# A minibinder against the sorting nexin-30 BAR domain

We start with a 64-residue minibinder that lays its second, third and fourth helices against the helices of our target, the BAR domain of zebrafish sorting nexin-30. Every structure and binding change we discuss is a computational prediction, not an observation.

Here is the starting design: MESIEEVLDRLERDPDIRFTWREAFQRIADAAGTGFFSRIFGNPEIRERLRKVLRRAWRQEEAA

And here is the target: KLRGRPVEFAAMGEYLDMFTQKLGTIDRIAQRIIKEQTEFLMELREYGPVYSSWSSFEEDLHEPLEGVSGCVSNCSSALEELTEDMSEDFLPVLREYVLYIESMKNVLKKRDQVQAEYETKLEAVVFREDKKTPMPTDVEKCQDRVECFNADLKADWDRWQNNKRQDFRQLLTGMADKNIQYYEKCLAAWESLIPLLQDKQDAKGE

This is the structural model for those sequences.
Amino acid sequence: KLRGRPVEFAAMGEYLDMFTQKLGTIDRIAQRIIKEQTEFLMELREYGPVYSSWSSFEEDLHEPLEGVSGCVSNCSSALEELTEDMSEDFLPVLREYVLYIESMKNVLKKRDQVQAEYETKLEAVVFREDKKTPMPTDVEKCQDRVECFNADLKADWDRWQNNKRQDFRQLLTGMADKNIQYYEKCLAAWESLIPLLQDKQDAKGE
Amino acid sequence: MESIEEVLDRLERDPDIRFTWREAFQRIADAAGTGFFSRIFGNPEIRERLRKVLRRAWRQEEAA
Repeated sequence: KLRGRPVEFAAMGEYLDMFTQKLGTIDRIAQRIIKEQTEFLMELREYGPVYSSWSSFEEDLHEPLEGVSGCVSNCSSALEELTEDMSEDFLPVLREYVLYIESMKNVLKKRDQVQAEYETKLEAVVFREDKKTPMPTDVEKCQDRVECFNADLKADWDRWQNNKRQDFRQLLTGMADKNIQYYEKCLAAWESLIPLLQDKQDAKGE
Repeated sequence: MESIEEVLDRLERDPDIRFTWREAFQRIADAAGTGFFSRIFGNPEIRERLRKVLRRAWRQEEAA
């Protein structure tokens, strides 16, 4: 039976397990969002042209109906862009971090193996009754290896945490910005439509 | 002992990277040891190369 991890490294493992679970959940839901947005996009691409087709049978409503068709077309293009950005710019970062977590878990396992080797060699020496024998060189080398491994792992963990915070702030800011651009494009399209729906006599009467 | 750059060179030239890529990624992590994230996050060129190979691998996996 292996001895348990020191508290600090156990906390790293627990964090990695939690983070993997959160990333997996977000990835699954985001893929579903992309699917639903793609289906909605297909409906919009059928919806808009109906107004253009209708307009060919109207005189007074020709321009308003073409306006609606153009508005829907502009919103469709904006939705397509948003959906592509989510698939190409957002999801790959999550998947990249799943792989980083796997590699960090492997390093933690290697740490455990190095420590177990040291502990096994130390136990063999500690049970001896000859207290005048100095610590064997291979035990001291294993102790040095554990200490160096632990120090390097802690330093690499700190670098990873810092870069993760920076990466996810950038990722989430980008997601917010692209959503804002989408809503702004849709808002502009509907605002441009409003004058086309109004009676020109009302605009001229001022 | 193969460096991260040498593994990336091979992966970039290899058109078939499904299971080989996942194994090679693990080998990159093993070879780097505790310095892996310093190399990845401290060198934007290496990280961008890795992202391109990873994206290609995901696309091949989806096509299969």

Residues numbered up to 64 are the binder's here, and all higher numbers are the target's. In the middle, binder F25, F36, F37 and F41 gather around target Y100. Along helix 4, R47 and R51 meet acidic side chains, while W58 rests on target R95. Each trial modifies the best design so far, which we call the parent sequence.

## Helix 4 and the region around helix 3

We begin with T34→A, N43→D and W58→F. Loop residue T34 touches target F149, N43 has no steady partner, and W58 lies on R95. The computed result is essentially unaltered binding. A34 touches F149, D152 and L153, and F58 covers P92 and R95, so a smaller ring seems adequate.

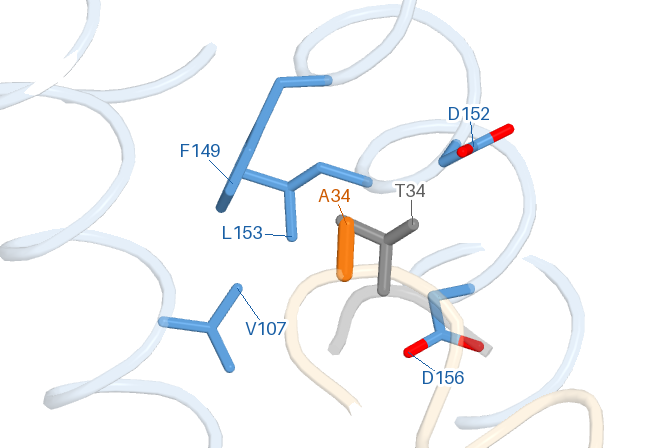
T34→A near target F149, D152 and L153, with the old side chain gray, the new one orange and target residues blue. Only one of the repeated predictions is pictured each time, with dashes for its possible hydrogen bonds; some don't hold up in repeat predictions, and the text doesn't count them.

Next come R47→A, L54→Y and W58→D, all on helix 4. R47 pairs with target E96 and D167, L54 touches L99, and W58 touches R95. Predicted engagement of the target wanes. No reliable pose emerges, so we can only suspect the lost charge and ring.

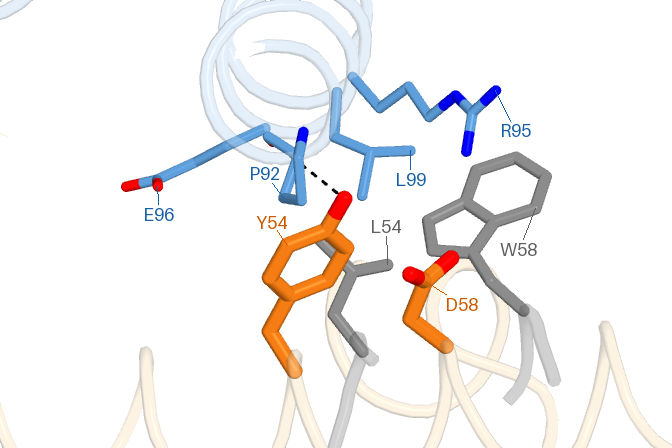
L54→Y and W58→D near target P92, R95, E96 and L99.

Now take F37→P with R47→Y. F37, on helix 3, contacts target Y100, M104, D156 and W160, and R47 holds its salt bridges. Modeling suggests the binder roughly retains its affinity. Proline still touches M104 and D156, while Y47 hydrogen-bonds to Y97 and D167 and leans on Y100, perhaps compensating.

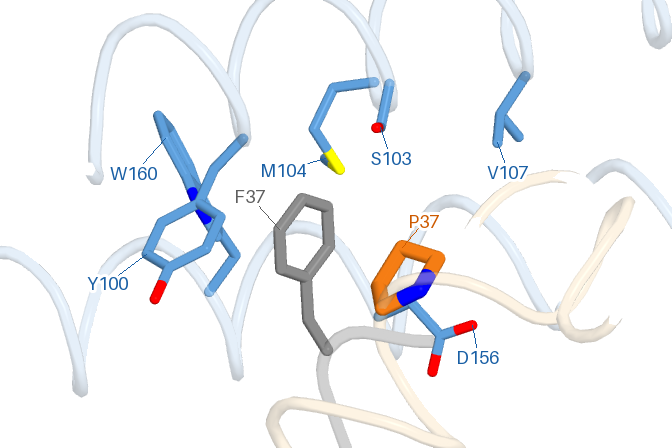
F37→P among target Y100, M104, D156 and W160.

Trial 4 combines T34→Y, G35→Y and R59→D. T34 touches target F149, G35 grazes D156, and R59 pairs with E88. Computed binding stays about level. Y34 reaches K110 and Y35 hydrogen-bonds to D152, possibly offsetting the lost E88 bridge.

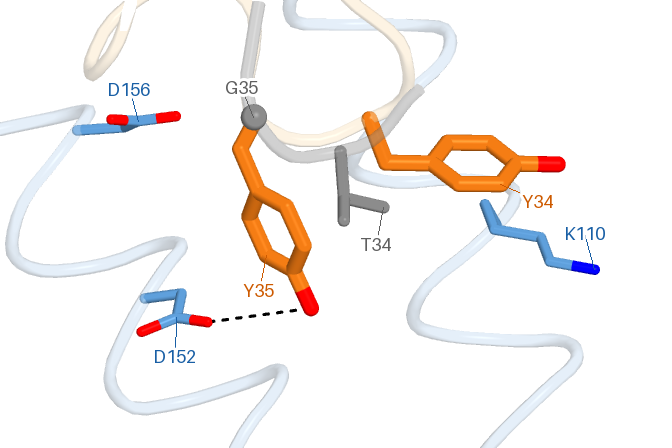
T34→Y and G35→Y near target K110, D152 and D156, with the old binder overlaid on the new pose.

Consider F25→I with R47→N. F25, on helix 2, sits against target L99, Y100 and S103, and R47 bridges E96 and D167. This variant's modeled engagement weakens. Without a trustworthy pose, we cannot separate the two replacements.

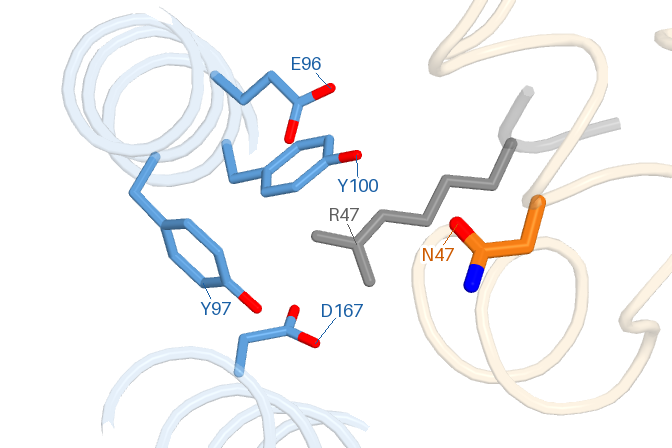
R47→N near target E96, Y97, Y100 and D167.

## The central patch and its charged rim

Trial 6 makes F36→S, I40→L and E62→I. F36 contacts target Y100 and S103, I40 skims Y100, and E62 pairs with R95. The model suggests affinity holds about steady. S36 hydrogen-bonds to D156, L40 and I62 lack partners, and F37 loses packing. New polar contacts may make up the difference.

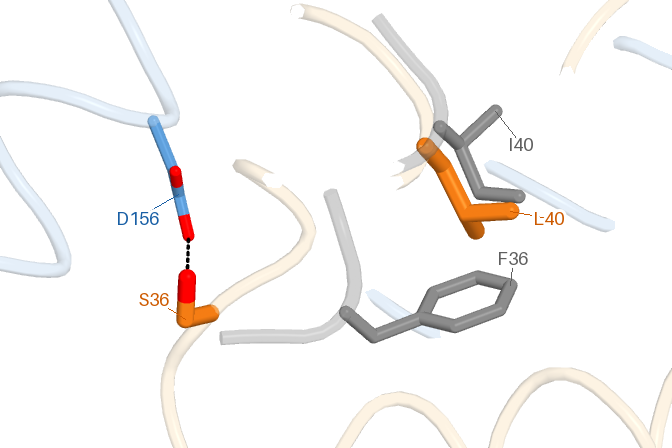
F36→S and I40→L with target D156, the old binder superimposed on the new pose.

Then we have R22→H, F25→M and F36→N. R22 pairs with target E102, and both rings touch Y100 and S103. Binding is computed to be much the same. The pose shifts: M25 lies on V98 and L99, I28 reaches L99, and H22 and N36 sit free. Repositioning may absorb the loss of the rings.

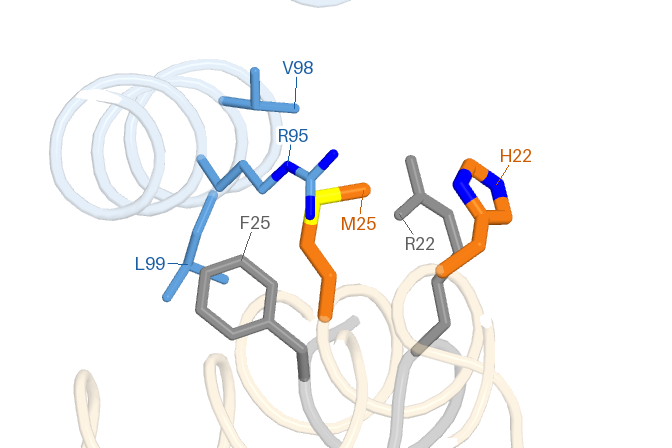
F25→M and R22→H near target R95, V98 and L99, with the old binder overlaid on the new pose.

Trial 8 brings T34→E, S38→R and R47→K. T34 touches target F149, the S38 backbone bonds to D156, and R47 bridges E96 and D167. Predicted engagement intensifies, and this becomes the parent sequence. E34 pairs with R145, and R38 with D152, despite the like charge of nearby R159. K47 keeps D167 and hydrogen-bonds to N163, while L50 reaches Y100. Matching charges plausibly help, though no single replacement can claim the credit.

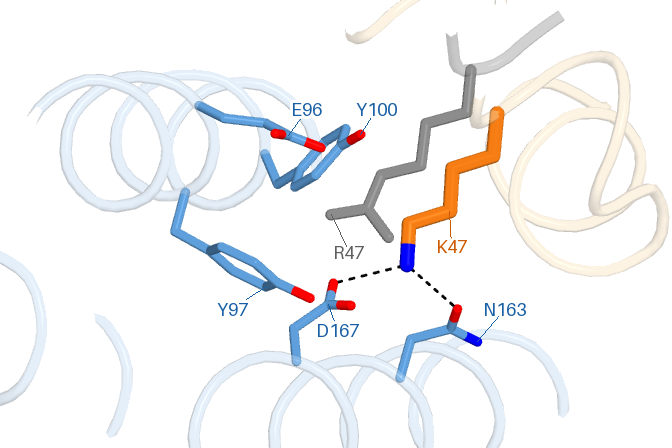
R47→K near target E96, N163 and D167.

## In and around the hydrophobic face

L50→V shortens that helix 4 leucine on target Y100. Modeling suggests affinity is largely retained, and the parent sequence stays. Valine only brushes Y100, so this contact appears dispensable.

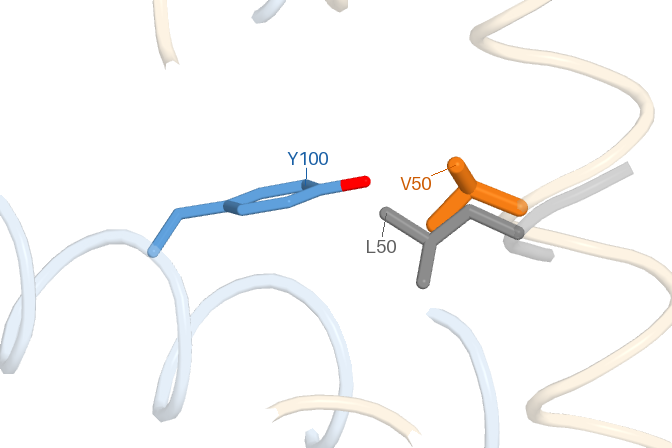
L50→V beside target Y100.

I28→L alters a helix 2 residue with no lasting target contact. Computed binding hardly moves. Leucine finds no partner either, which probably explains the indifference.

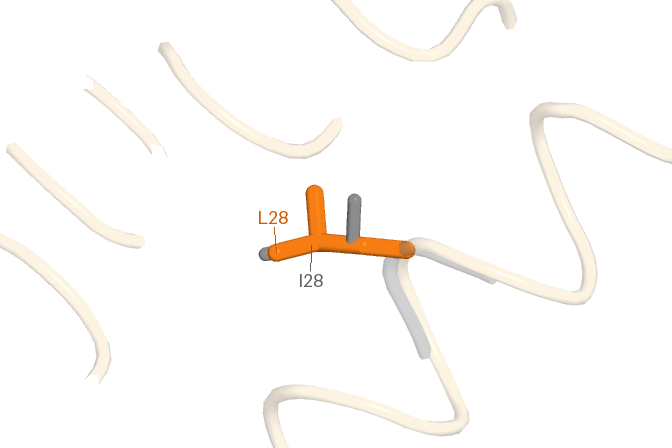
I28→L, with no target residue close enough to draw.

Now pair R22→M with W58→E. R22 touches target L99 and bridges E102, while W58 covers R95. Predicted engagement falls sharply. M22 keeps only L99, and E58 touches P92 and forms a salt bridge with R95. Earlier variants shed the E102 bridge harmlessly, so suspicion falls on the missing ring: a charge pair may not replace broad packing.

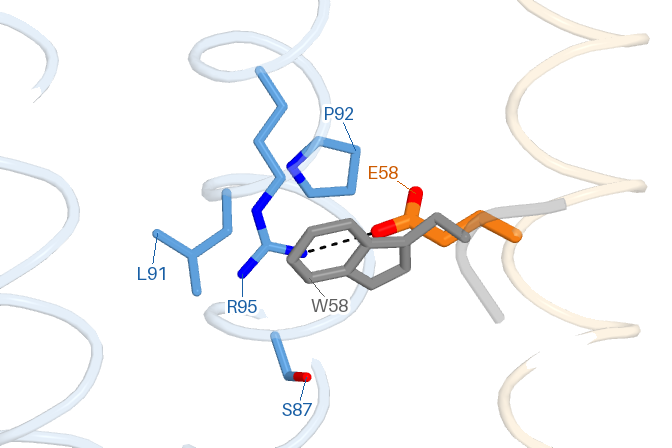
W58→E near target S87, L91, P92 and R95.

I40→Y puts a ring where isoleucine just grazes target Y100. Modeling suggests the binder loses affinity. Y40 rests on Y100 and hydrogen-bonds to it, but W21 and R22 lose their hold on R95, L99 and E102. Since leucine was tolerated, the extra bulk may displace helix 2.

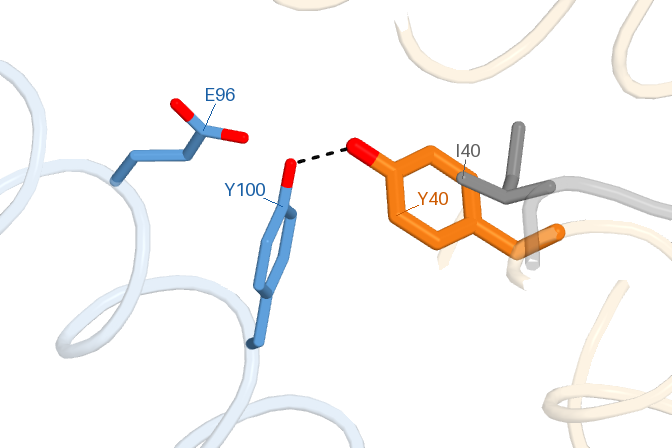
I40→Y near target E96 and Y100.

F36→Y adds a hydroxyl to a ring lying against target Y100. The computation gives weaker binding. Y36 contacts S103 and hydrogen-bonds to it. Serine and asparagine were tolerated in combinations, so added length is a likelier problem than polarity, though the contacts do not settle it.

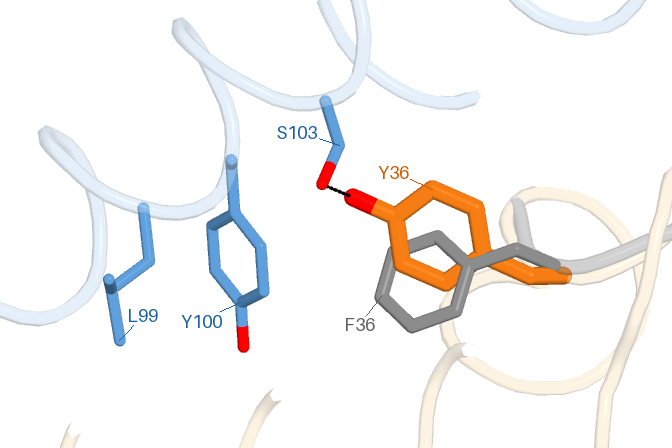
F36→Y near target L99, Y100 and S103.

F25→I now comes alone, at a ring touching target L99 and Y100. Expected engagement wanes. Isoleucine keeps only L99. Methionine also missed Y100 without a penalty, in a shifted pose, so the short, branched shape may be what fits poorly.

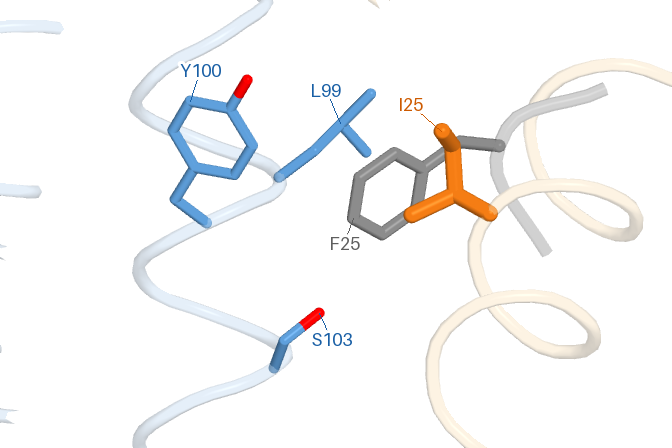
F25→I near target L99, Y100 and S103.

## Beyond the edge of the interface

R27→I and Q60→V change residues on helices 2 and 4, neither in steady contact with the target. Modeling suggests a slight gain in affinity, and both enter the parent sequence. The new side chains also lack partners, so contacts do not explain the gain.

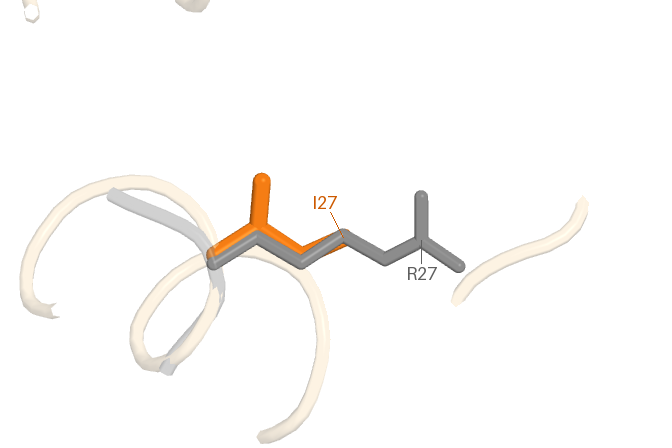
R27→I, with no target residue within drawing range.

I4→L lies on helix 1, where isoleucine has no target partner. Computed binding is slightly tighter, and we carry this forward too. Leucine makes no steady contact either; an effect on the binder's own packing is only a guess.

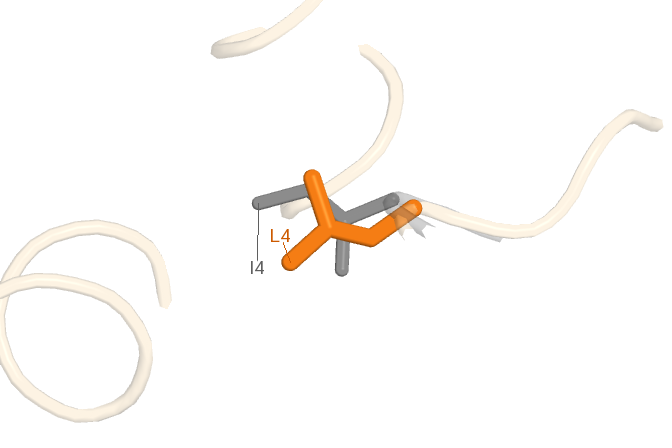
I4→L, with no target residue near enough to show.

## Helix 4 and the aromatic contacts

Trial 17 combines I17→P, K47→Y and L50→V. Loop residue I17 has no target partner, K47 holds N163 and D167, and L50 touches Y100. Predicted engagement declines. Y47 touches Y100 and hydrogen-bonds to D167, V50 only grazes Y100, and F36 and F41 lose contacts. The lost charge may matter, but Y47 and V50 were each tolerated before, so the proline or the combination could be responsible.

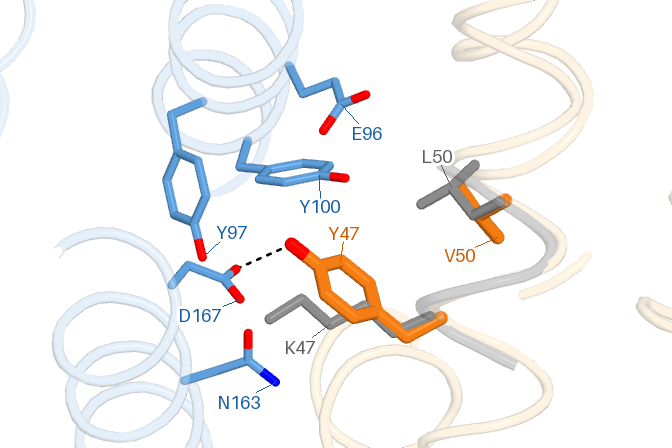
K47→Y and L50→V near target Y100, N163 and D167.

R55→K keeps the charge of a helix 4 residue resting on target P92. Modeled affinity is about the same, so the parent sequence keeps arginine. Lysine adds a salt bridge to D89 and a hydrogen bond to the E88 backbone, perhaps worth little in competition with water.

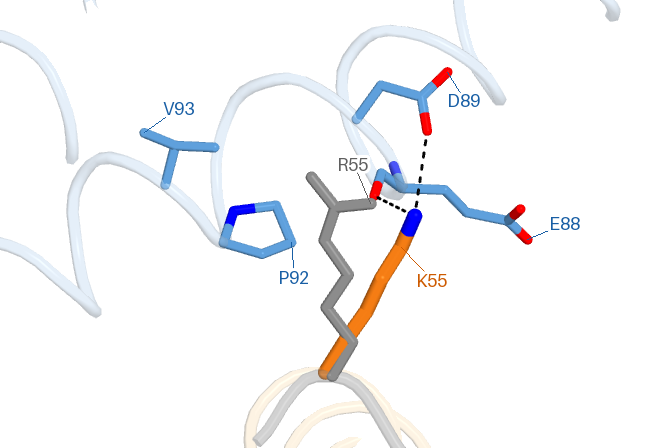
R55→K near target E88, D89 and P92.

Now consider F25→N, F37→V and W58→N. F25 touches target L99 and Y100; F37 spans S103, M104, V107, D156 and W160; W58 covers S87, L91, P92 and R95. Computed binding is weaker. Both asparagines hydrogen-bond to the target backbone, and V37 touches only D156 and R159. The new bonds probably cannot repay the combined loss of aromatic surface.

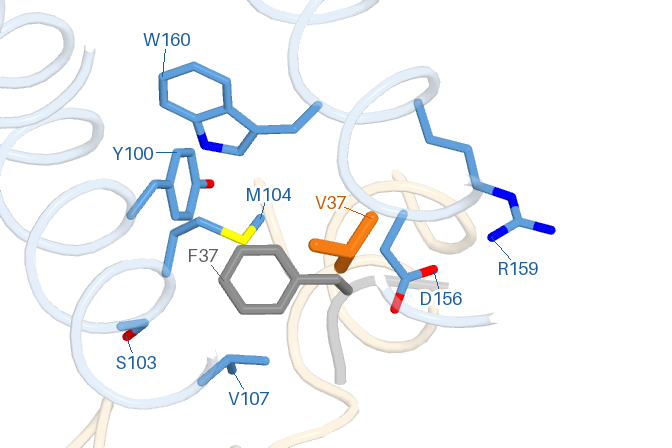
F37→V among target M104, V107, D156, R159 and W160.

## The whole interface

The best design carries I4→L, R27→I, T34→E, S38→R, R47→K and Q60→V. It is predicted to bind far better than the starting design, although its modeled interface is only moderately certain.

Here is its sequence: MESLEEVLDRLERDPDIRFTWREAFQIIADAAGEGFFRRIFGNPEIKERLRKVLRRAWRVEEAA

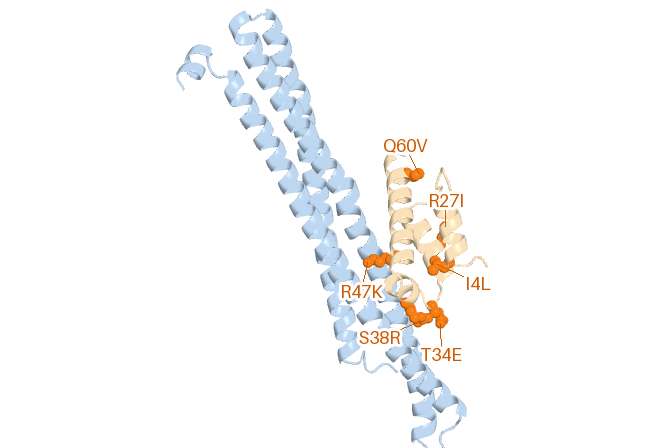
The final complex, with the target pale blue, the binder pale orange and side chains that differ from the start as orange spheres.

So what does this target want? The predictions favor a hydrophobic center, with binder F25, F36, F37 and F41 over target L99, Y100, M104 and W160. Single replacements support phenylalanine over isoleucine at 25 and over tyrosine at 36, although some combinations do without the rings at 25, 36 or 37, and F41 is untested. At 58 they favor an aromatic ring against P92 and R95: every combination with a small polar residue there fares worse.

Around that center, they favor positive side chains at 38, 47 and 51, near target D152, D167 and E96, with the evidence for R38 and K47 coming jointly with E34. They disfavor a bulky tyrosine at 40 and, more generally, gaining a hydrogen bond or salt bridge at the cost of established packing.